# Editing an antibody against a BrnT family toxin

The target, a BrnT family toxin from Cyanophyceae: MARSRFYLDRLKSTSNVHFPIEMKYQWDNNKATGNLRKHGIDFADAVSIFKDDLAITIFDERFEEERYVTIGIDALGRVLVVVYTVRGDEIRLISARKATRKEQQQYQEG

The starting antibody Fv: VH: QVQLVQSGGGLVKPGGSLRLSCAASGFTSSSSLSSWIRQAPGKGLEWVSDISGRSGSTEYADFVKGRLTISRDNVKNSMYLHMNSLRVEDTAVYYCARLYEDYLVWGQGTLVTVSA VL: EIVMTQSPGTLSLSPGETATLSCRASQMDINELLAWYQQRRGQAPRLLIYGTSTRATDTPDRFRGSGSGTDFILTISRLEPEDFAVYYCQYLSLGLITFGQGTKLEIK

Predicted structure:
């Protein structure tokens, strides 16, 4: 049975996720092309959310390689949900989409 | 080649107990999520419980909370479902599963029959 | 909580036809990891599609998955006798693993 209306309420939020100053961004080009077609979000634009000091970051430990989810505002003023992994100083994007209205409310209240 | 092999199961009276086992092989990491899923005769698939290989954090479906306990032995790369206070409605085939990449790998299933 | 609703409950078709099976999530989740399983009578579920559209290794190419957001489709072209089975969608939510209730594909 469900524990909450929003999955963000069910996962630990970790505001202590700190990336090294010089993070590098990368992605699979086929996934980037597919993400742009599916969600209308260019990965190159989406990385600007990592400059959002108010972003909410959670992680999903259930995968062999931990996945991070950041909900934040990009340079274009869009609230995005970005899924990624981290290895050393590299952030590897998996998907990026606009936040739903409920997710935007969570971000604004948060 | 990743594989899950199940054991345990059988016939038990209401109120009884069983332990189901699931042994993993071929996985490169023991850190991913492990799950139990069941299917009662003629019914659909129903999630039962999860355990994280990384944190040991557990989750349970409401219908089994308090009666079933999931556990894991990372050294043996195995997991278990400890079943207590069994009811007739717990009769089902129980599957173990483990998250691998973006999908679940399933065991072969183990029948648990609870009848007076 | 995310509820997965499959439609139709039962689909009656003949070999050679095309089946379209629907799976709807009650709300969008971050991961959108949608899988489809086939279960023939007396057998364990078999993974057909994961990640919405990626076929598992042994899945024939007549099985195609699509969709996004909350609406997902499994299309089975040129139905063969072994395709008449029950199909389940499964969503890997950040909170919980959730199954749809199943669609039975039966021979007309």
């Amino acid at each position: 049975m469900a524990r909450s209306r929003f999955y963000l309420d069910r996962l630990k939020s970790t505001s202590n996720v700190h990336f090294p100053i010089e993070m590098k961004y990368q992605w699979d080009n086929n996934k980037a092309t597919g993400n742009l077609r599916k969600h209308g979000i260019d990965f190159a634009d989406a990385v600007s959310i990592f400059k959002d000091d108010l972003a909410i970051t959670i992680f999903d430990e259930r995968f062999e390689e931990e996945r991070y989810v950041t909900i934040g505002i990009d340079a274009l003023g869009r609230v995005l949900v970005v899924v990624y992994t981290v290895r050393g100083d590299e952030i590897r994007l998996i998907s990026a989409r606009k936040a739903t209205r409920k997710e935007q409310q969570q971000y604004q209240e948060g | 080649q990743v594989q899950l092999v199940q054991s345990g199961g059988g016939l038990v009276k209401p109120g009884g107990s069983l332990r189901l086992s699931c042994a993993a092989s071929g996985f490169t990491s023991s850190s991913s999520l492990s799950s139990w899923i069941r299917q009662a005769p003629g019914k659909g698939l129903e999630w039962v419980s999860d355990i994280s290989g990384r944190s040991g954090s557990t989750e349970y479906a409401d219908f089994v909370k308090g009666r079933l306990t999931i556990s894991r032995d990372n050294v043996k790369n195995s997991m278990y479902l400890h079943m207590n206070s069994l009811r007739v409605e717990d009769t089902a085939v129980y599957y173990c599963a483990r998250l691998y990449e973006d999908y679940l790998v399933w065991g072969q299933g183990t029948l648990v029959t609870v009848s007076a | 909580e995310i509820v997965m609703t499959q439609s139709p409950g039962t689909l009656s078709l003949s070999p050679g036809e095309t089946a379209t099976l629907s799976c709807r999530a009650s709300q969008m989740d971050i991961n959108e990891l949608l899988a489809w399983y086939q279960q023939r009578r007396g057998q364990a579920p078999r993974l057909l599609i994961y990640g919405t559209s990626t076929r598992a290794t042994d899945t024939p190419d007549r099985f195609r998955g699509s969709g996004s957001g909350t609406d997902f489709i499994l299309t089975i072209s040129r139905l063969e006798p072994e395709d008449f089975a029950v199909y389940y969608c499964q969503y890997l939510s950040l909170g919980l693993i959730t199954f749809g209730q199943g669609t039975k594909l039966e021979i007309k």

All structures and binding changes here are computational predictions, not laboratory measurements.

## 1. H:S32V and L:S93N

H: and L: mark the binder's heavy and light chains, each numbered sequentially; unprefixed residues are the target's. H:S32 in CDR-H1 rests against E64, and L:S93 in CDR-L3 hydrogen-bonds to R62 through its backbone. Do H:S32V and L:S93N impair predicted binding?

Prediction: No; binding is left intact, and the starting design remains the running best. Valine touches F63 as well as E64, and asparagine keeps the backbone bond. H:S52 and H:R54 lose bonds to E61 at no net cost.

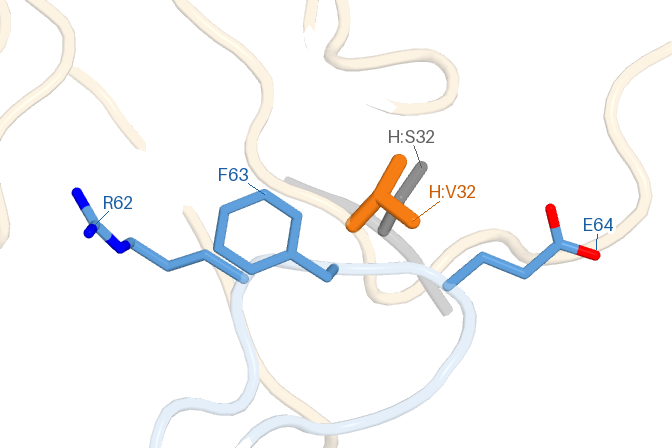
H:S32V beside R62, F63 and E64, with the old side chain gray, the new one orange and target residues blue. Here and below, any dashes link polar atoms that lie close in one sampled model; the description keeps to bonds found in a majority of the models.

## 2. H:L99I and L:L33M

H:L99 in CDR-H3 lies against R62 and F63, and L:L33 in CDR-L1 against F63. If we swap in H:L99I and L:L33M, does the modelled binder hold on any differently?

Prediction: Not really; much the same as before. Both replacements keep those partners, suggesting that similar hydrophobic side chains can serve here.

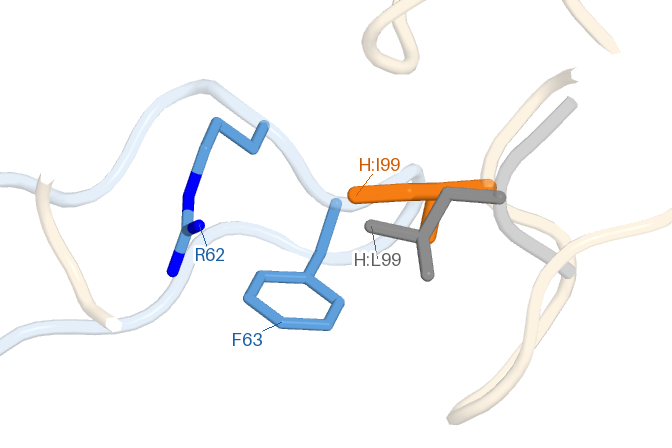
H:L99I with R62 and F63.

## 3. H:S29T and H:Y100R

H:S29 in CDR-H1 only grazes E64, while H:Y100 in CDR-H3 leans on it. Do H:S29T and H:Y100R compromise predicted recognition?

Prediction: No, recognition is essentially unaffected. Threonine stays peripheral, and arginine forms a salt bridge with E64. That bridge may merely replace what the tyrosine provided.

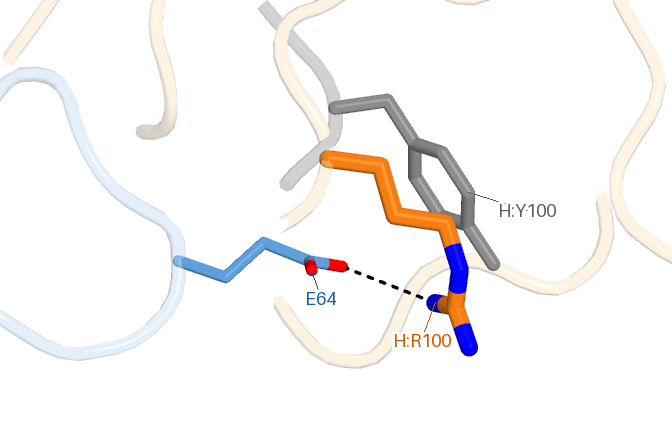
H:Y100R with E64.

## 4. H:S52T and H:R54F

In CDR-H2, H:S52 hydrogen-bonds to E61. H:R54 bonds to the backbone of E61, F63 and E64 and lies against E61 and E66. Do H:S52T and H:R54F impair predicted binding?

Prediction: Yes, binding is impaired, and the candidate has no reliable modelled position on the target. Phenylalanine cannot donate arginine's hydrogen bonds to this acidic loop, a plausible cause, though the threonine may also contribute.

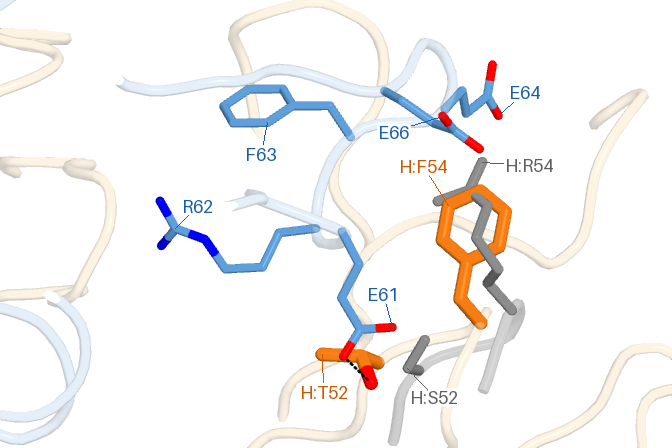
H:R54F and H:S52T with the target loop from E61 to E66.

## 5. H:L33Y and L:L92E

H:L33 in CDR-H1 lies against R62 and shares a backbone hydrogen bond with it. L:L92 in CDR-L3 touches F63. With H:L33Y and L:L92E swapped in, does the predicted hold change?

Prediction: Yes, the binder loses much of its hold, and its placement becomes uncertain. Tyrosine may crowd R62, or glutamate may be a poor neighbour for the nonpolar F63 ring; this pair cannot tell us which.

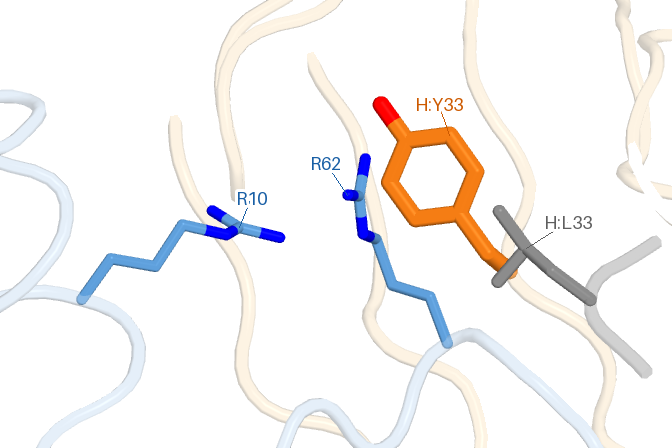
H:L33Y with R10 and R62.

## 6. L:S93Q

L:S93 holds R62 by a backbone hydrogen bond. Does L:S93Q compromise predicted recognition?

Prediction: No, recognition is about the same. Glutamine keeps the bond, as asparagine did, so the position appears to accept neutral polar side chains of different lengths.

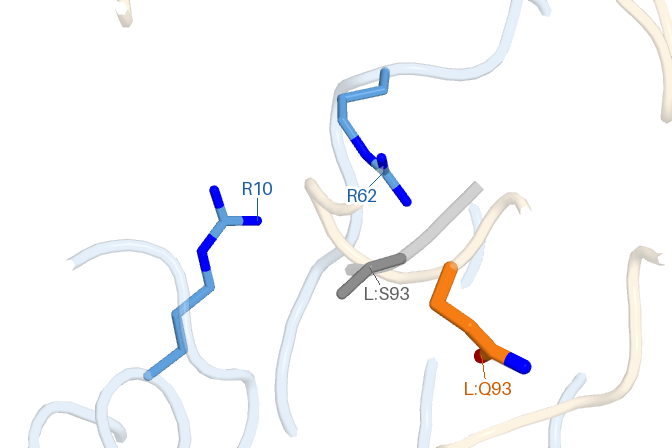
L:S93Q with R10 and R62.

## 7. H:S32D and L:D29T

H:S32 sits against E64, and L:D29 in CDR-L1 just brushes R97. Do H:S32D and L:D29T impair predicted binding?

Prediction: Yes, severely, and no dependable complex emerges. Aspartate could repel E64 where neutral valine was tolerated. Removing an acid near R97 could also matter, so neither edit can be singled out.

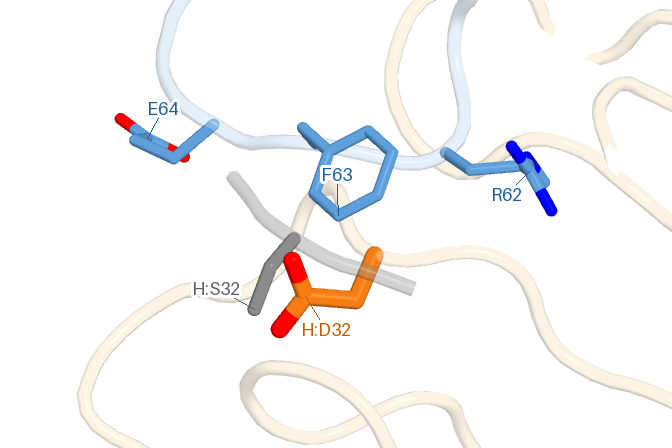
H:S32D with R62, F63 and E64.

## 8. H:S52A and L:L92I

H:S52 offers its hydroxyl to E61, and L:L92 meets F63. If we swap in H:S52A and L:L92I, does the modelled binder hold on any differently?

Prediction: Yes, it holds less well. Alanine touches R62 but cannot bond to E61, and isoleucine leaves F63 and only skims R62. Candidates 1 and 3 lost the H:S52 bond harmlessly, which casts some suspicion on the missing F63 contact.

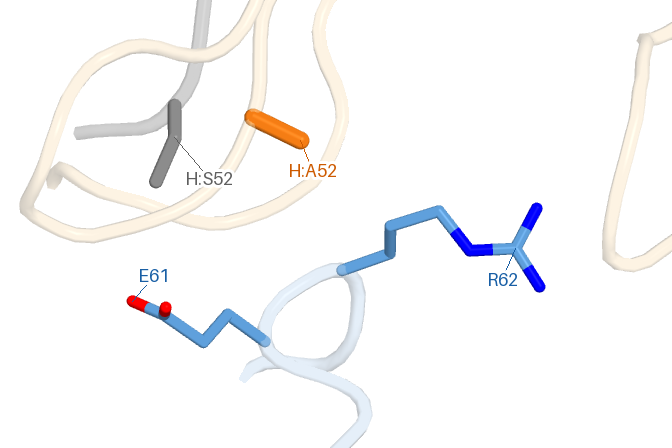
H:S52A with E61 and R62.

## 9. L:D29R and L:L92I

L:D29 lies at the fringe of R97, and L:L92 against F63. Do L:D29R and L:L92I compromise predicted recognition?

Prediction: Yes, recognition is badly compromised, with no trustworthy binding arrangement. Reversing the charge near R97 may add repulsion to any cost of the isoleucine, but their shares are unknown.

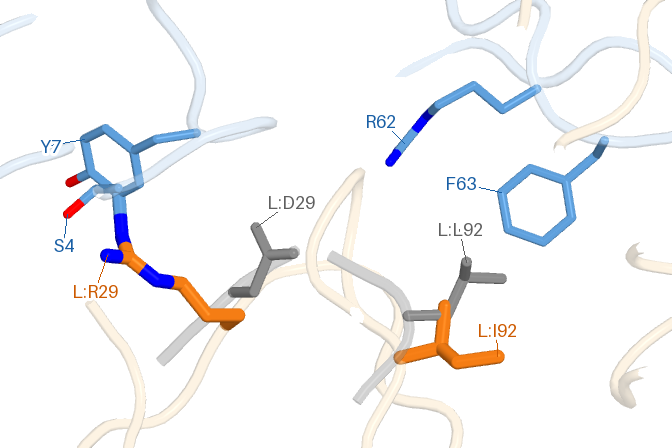
L:D29R and L:L92I with S4, Y7, R62 and F63.

## 10. H:F27W and L:G95V

H:F27 in CDR-H1 has only a faint contact with E64, as L:G95 in CDR-L3 does with R62. Do H:F27W and L:G95V impair predicted binding?

Prediction: No; binding is left intact. Tryptophan reaches E64 and valine meets Y7. H:T28 and H:S29 gain bonds to E64 while H:S32 lets go of it, so added contacts need not bring a net gain.

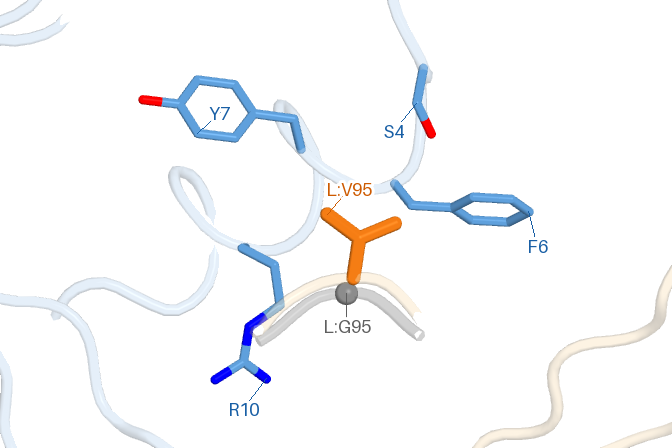
L:G95V with S4, F6, Y7 and R10.

## 11. L:I30Y and L:L94I

L:I30 in CDR-L1 nestles against Y7, V69 and V81, and L:L94 in CDR-L3 touches Y7 and D60. With L:I30Y and L:L94I swapped in, does the predicted hold change?

Prediction: Yes, the binder holds on better, and this candidate becomes the running best, carrying both edits forward. Tyrosine covers I58, V69, I71, V81 and E103 and hydrogen-bonds to Q106, while isoleucine touches Y7 and L11. A broad ring with a polar tip plausibly suits these hydrophobic strands and their polar rim, although neither edit is tested alone.

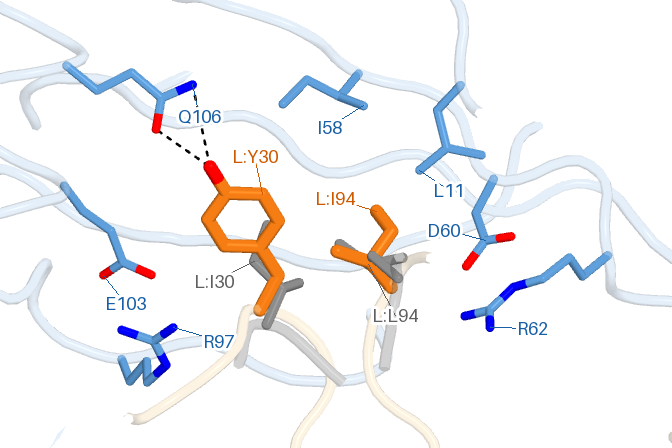
L:I30Y and L:L94I with L11, I58, D60, R62, R97, E103 and Q106.

## 12. L:L92V

In the running best, L:L92 still rests against F63. Does L:L92V compromise predicted recognition?

Prediction: Yes, recognition is compromised. Valine makes no lasting contact with the target. Since isoleucine also missed F63, the position probably needs leucine's reach and shape, with branching farther from the backbone.

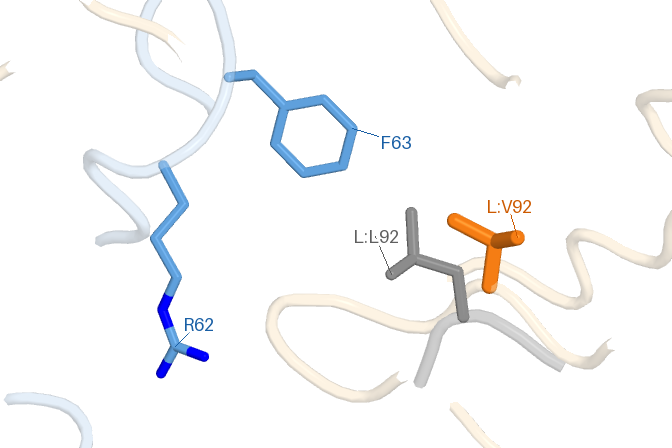
L:L92V with R62 and F63.

## 13. H:T28L and L:E32Q

H:T28 in CDR-H1 grazes E64, and L:E32 in CDR-L1 now hydrogen-bonds to the target's H39. Do H:T28L and L:E32Q impair predicted binding?

Prediction: Yes, binding is impaired. Leucine finds no stable partner, glutamine only brushes H39 and R97, and H:S32 slips off E64. Negative charge may be useful near K38 and R97, but the lost threonine hydroxyl could also count.

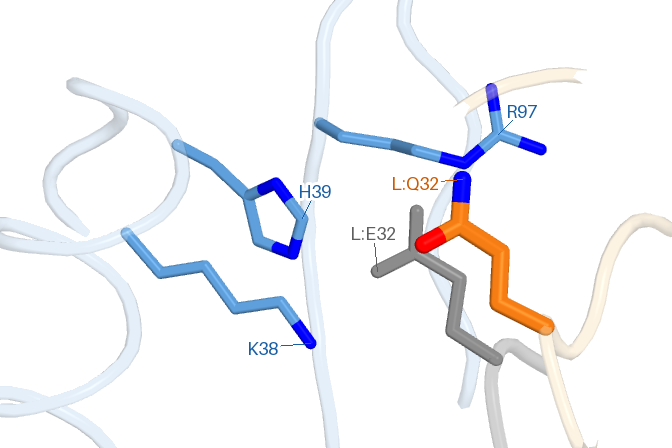
L:E32Q with K38, H39 and R97.

## 14. H:S52R

H:S52 hydrogen-bonds to E61. If we swap in H:S52R, does the modelled binder hold on any differently?

Prediction: Yes, its hold weakens. The arginine ends up against the like-charged R62, and H:R54 and H:S31 lose bonds to the target backbone. Repulsion and bulk probably disturb the fit around this loop.

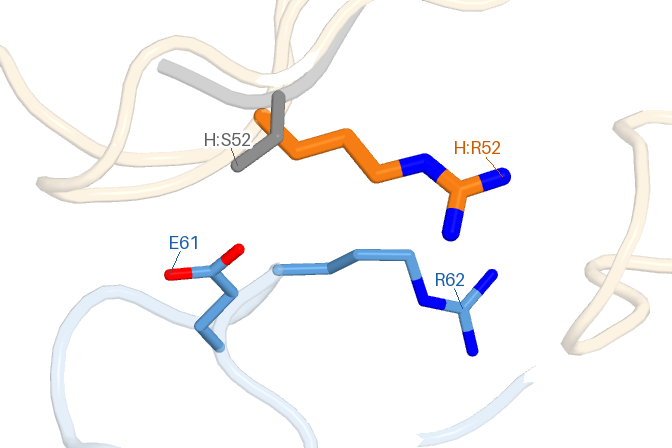
H:S52R with E61 and R62.

## 15. H:Y100H

H:Y100 lays its side chain against E64. Does H:Y100H compromise predicted recognition?

Prediction: No, recognition is essentially unchanged. Histidine hydrogen-bonds to E64. Tyrosine, arginine and histidine each engage this glutamate differently, which suggests a permissive position.

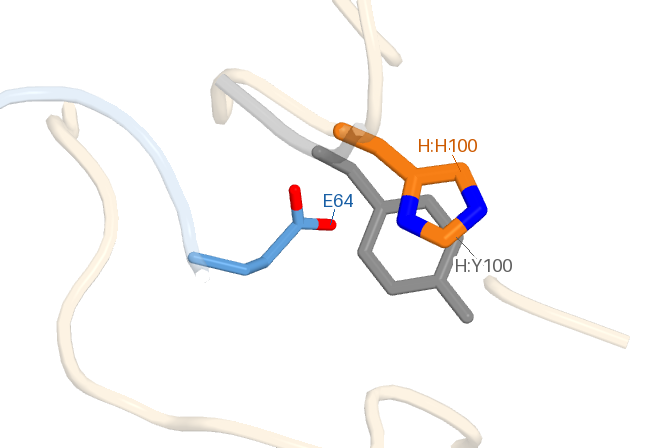
H:Y100H with E64.

## 16. H:S55H

H:S55 in CDR-H2 hydrogen-bonds to E61. Does H:S55H impair predicted binding?

Prediction: No; binding is left intact. Histidine keeps no consistent target contact, and H:S52 also releases E61. New backbone bonds, from H:R54 to E61 and from L:G95 to R5, may compensate, or the serine bonds may contribute little.

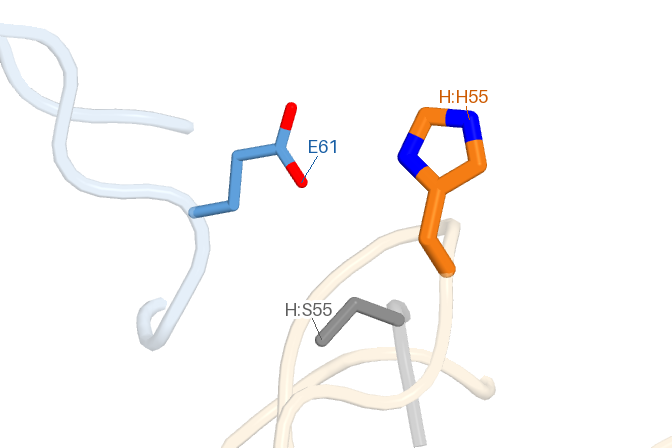
H:S55H with E61.

## 17. L:S93K

L:S93 still bonds to R62 through its backbone. With L:S93K swapped in, does the predicted hold change?

Prediction: Yes, the binder loses much of its hold and can no longer be placed with confidence. Asparagine and glutamine were tolerated, so positive charge near R62 is a likelier culprit than size alone.

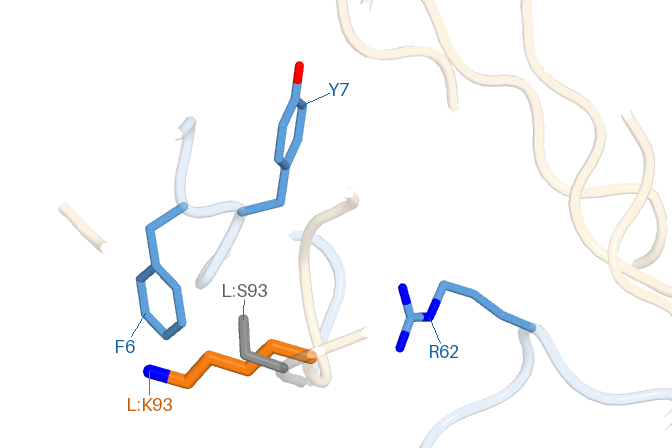
L:S93K with F6, Y7 and R62.

## 18. L:N31Y

L:N31 in CDR-L1 hydrogen-bonds to D60. Does L:N31Y compromise predicted recognition?

Prediction: No, recognition improves greatly, and this candidate becomes the running best. Tyrosine retains a hydrogen bond to D60 and also presses against D60, F63, V69 and V83. L:I94 trades L11 for I58 and gains a backbone bond to R62. This single edit probably helps by burying hydrophobic surface without sacrificing the polar partner.

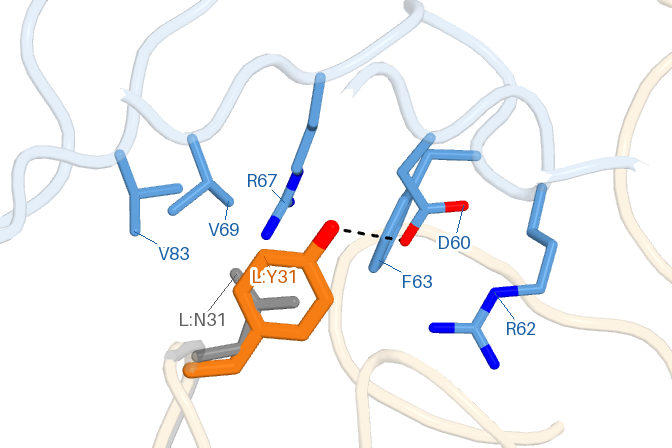
L:N31Y with D60, R62, F63, R67, V69 and V83.

## What this target wants

The best design overall carries L:I30Y, L:N31Y and L:L94I. It is predicted to bind far better than the start, though its modelled interface has only moderate confidence.

Final sequences: VH: QVQLVQSGGGLVKPGGSLRLSCAASGFTSSSSLSSWIRQAPGKGLEWVSDISGRSGSTEYADFVKGRLTISRDNVKNSMYLHMNSLRVEDTAVYYCARLYEDYLVWGQGTLVTVSA VL: EIVMTQSPGTLSLSPGETATLSCRASQMDYYELLAWYQQRRGQAPRLLIYGTSTRATDTPDRFRGSGSGTDFILTISRLEPEDFAVYYCQYLSIGLITFGQGTKLEIK

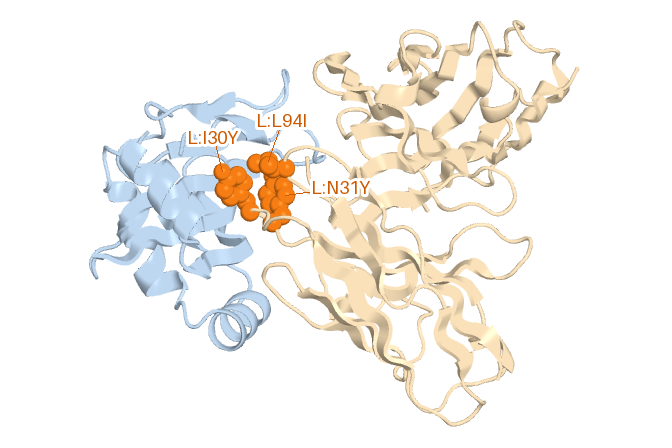
The final complex, with the target pale blue, the binder pale orange and the changed side chains as orange spheres.

The predictions favor aromatic side chains with polar tips over the target's hydrophobic strands. L:Y31, the best-supported gain, covers F63, V69 and V83 while bonding to D60. L:Y30 covers I58, V69, I71 and V81 and bonds to Q106, sharing its credit with L:I94.

The other anchor is the loop from E61 to E66. Here the predictions favor leucine at L:92 against F63, a small serine at H:52 and a neutral polar residue at L:93. H:R54, H:L33 and the acids L:D29 and L:E32 look worth keeping, though they are changed only in paired edits. H:55, H:99, H:100 and L:33 accept the substitutions tried without predicted benefit.

The predictions argue against positive charge beside R62, at H:52 or L:93, and against valine or isoleucine at L:92. Less certainly, they also disfavor an acid at H:32 next to E64 or at L:92 next to F63.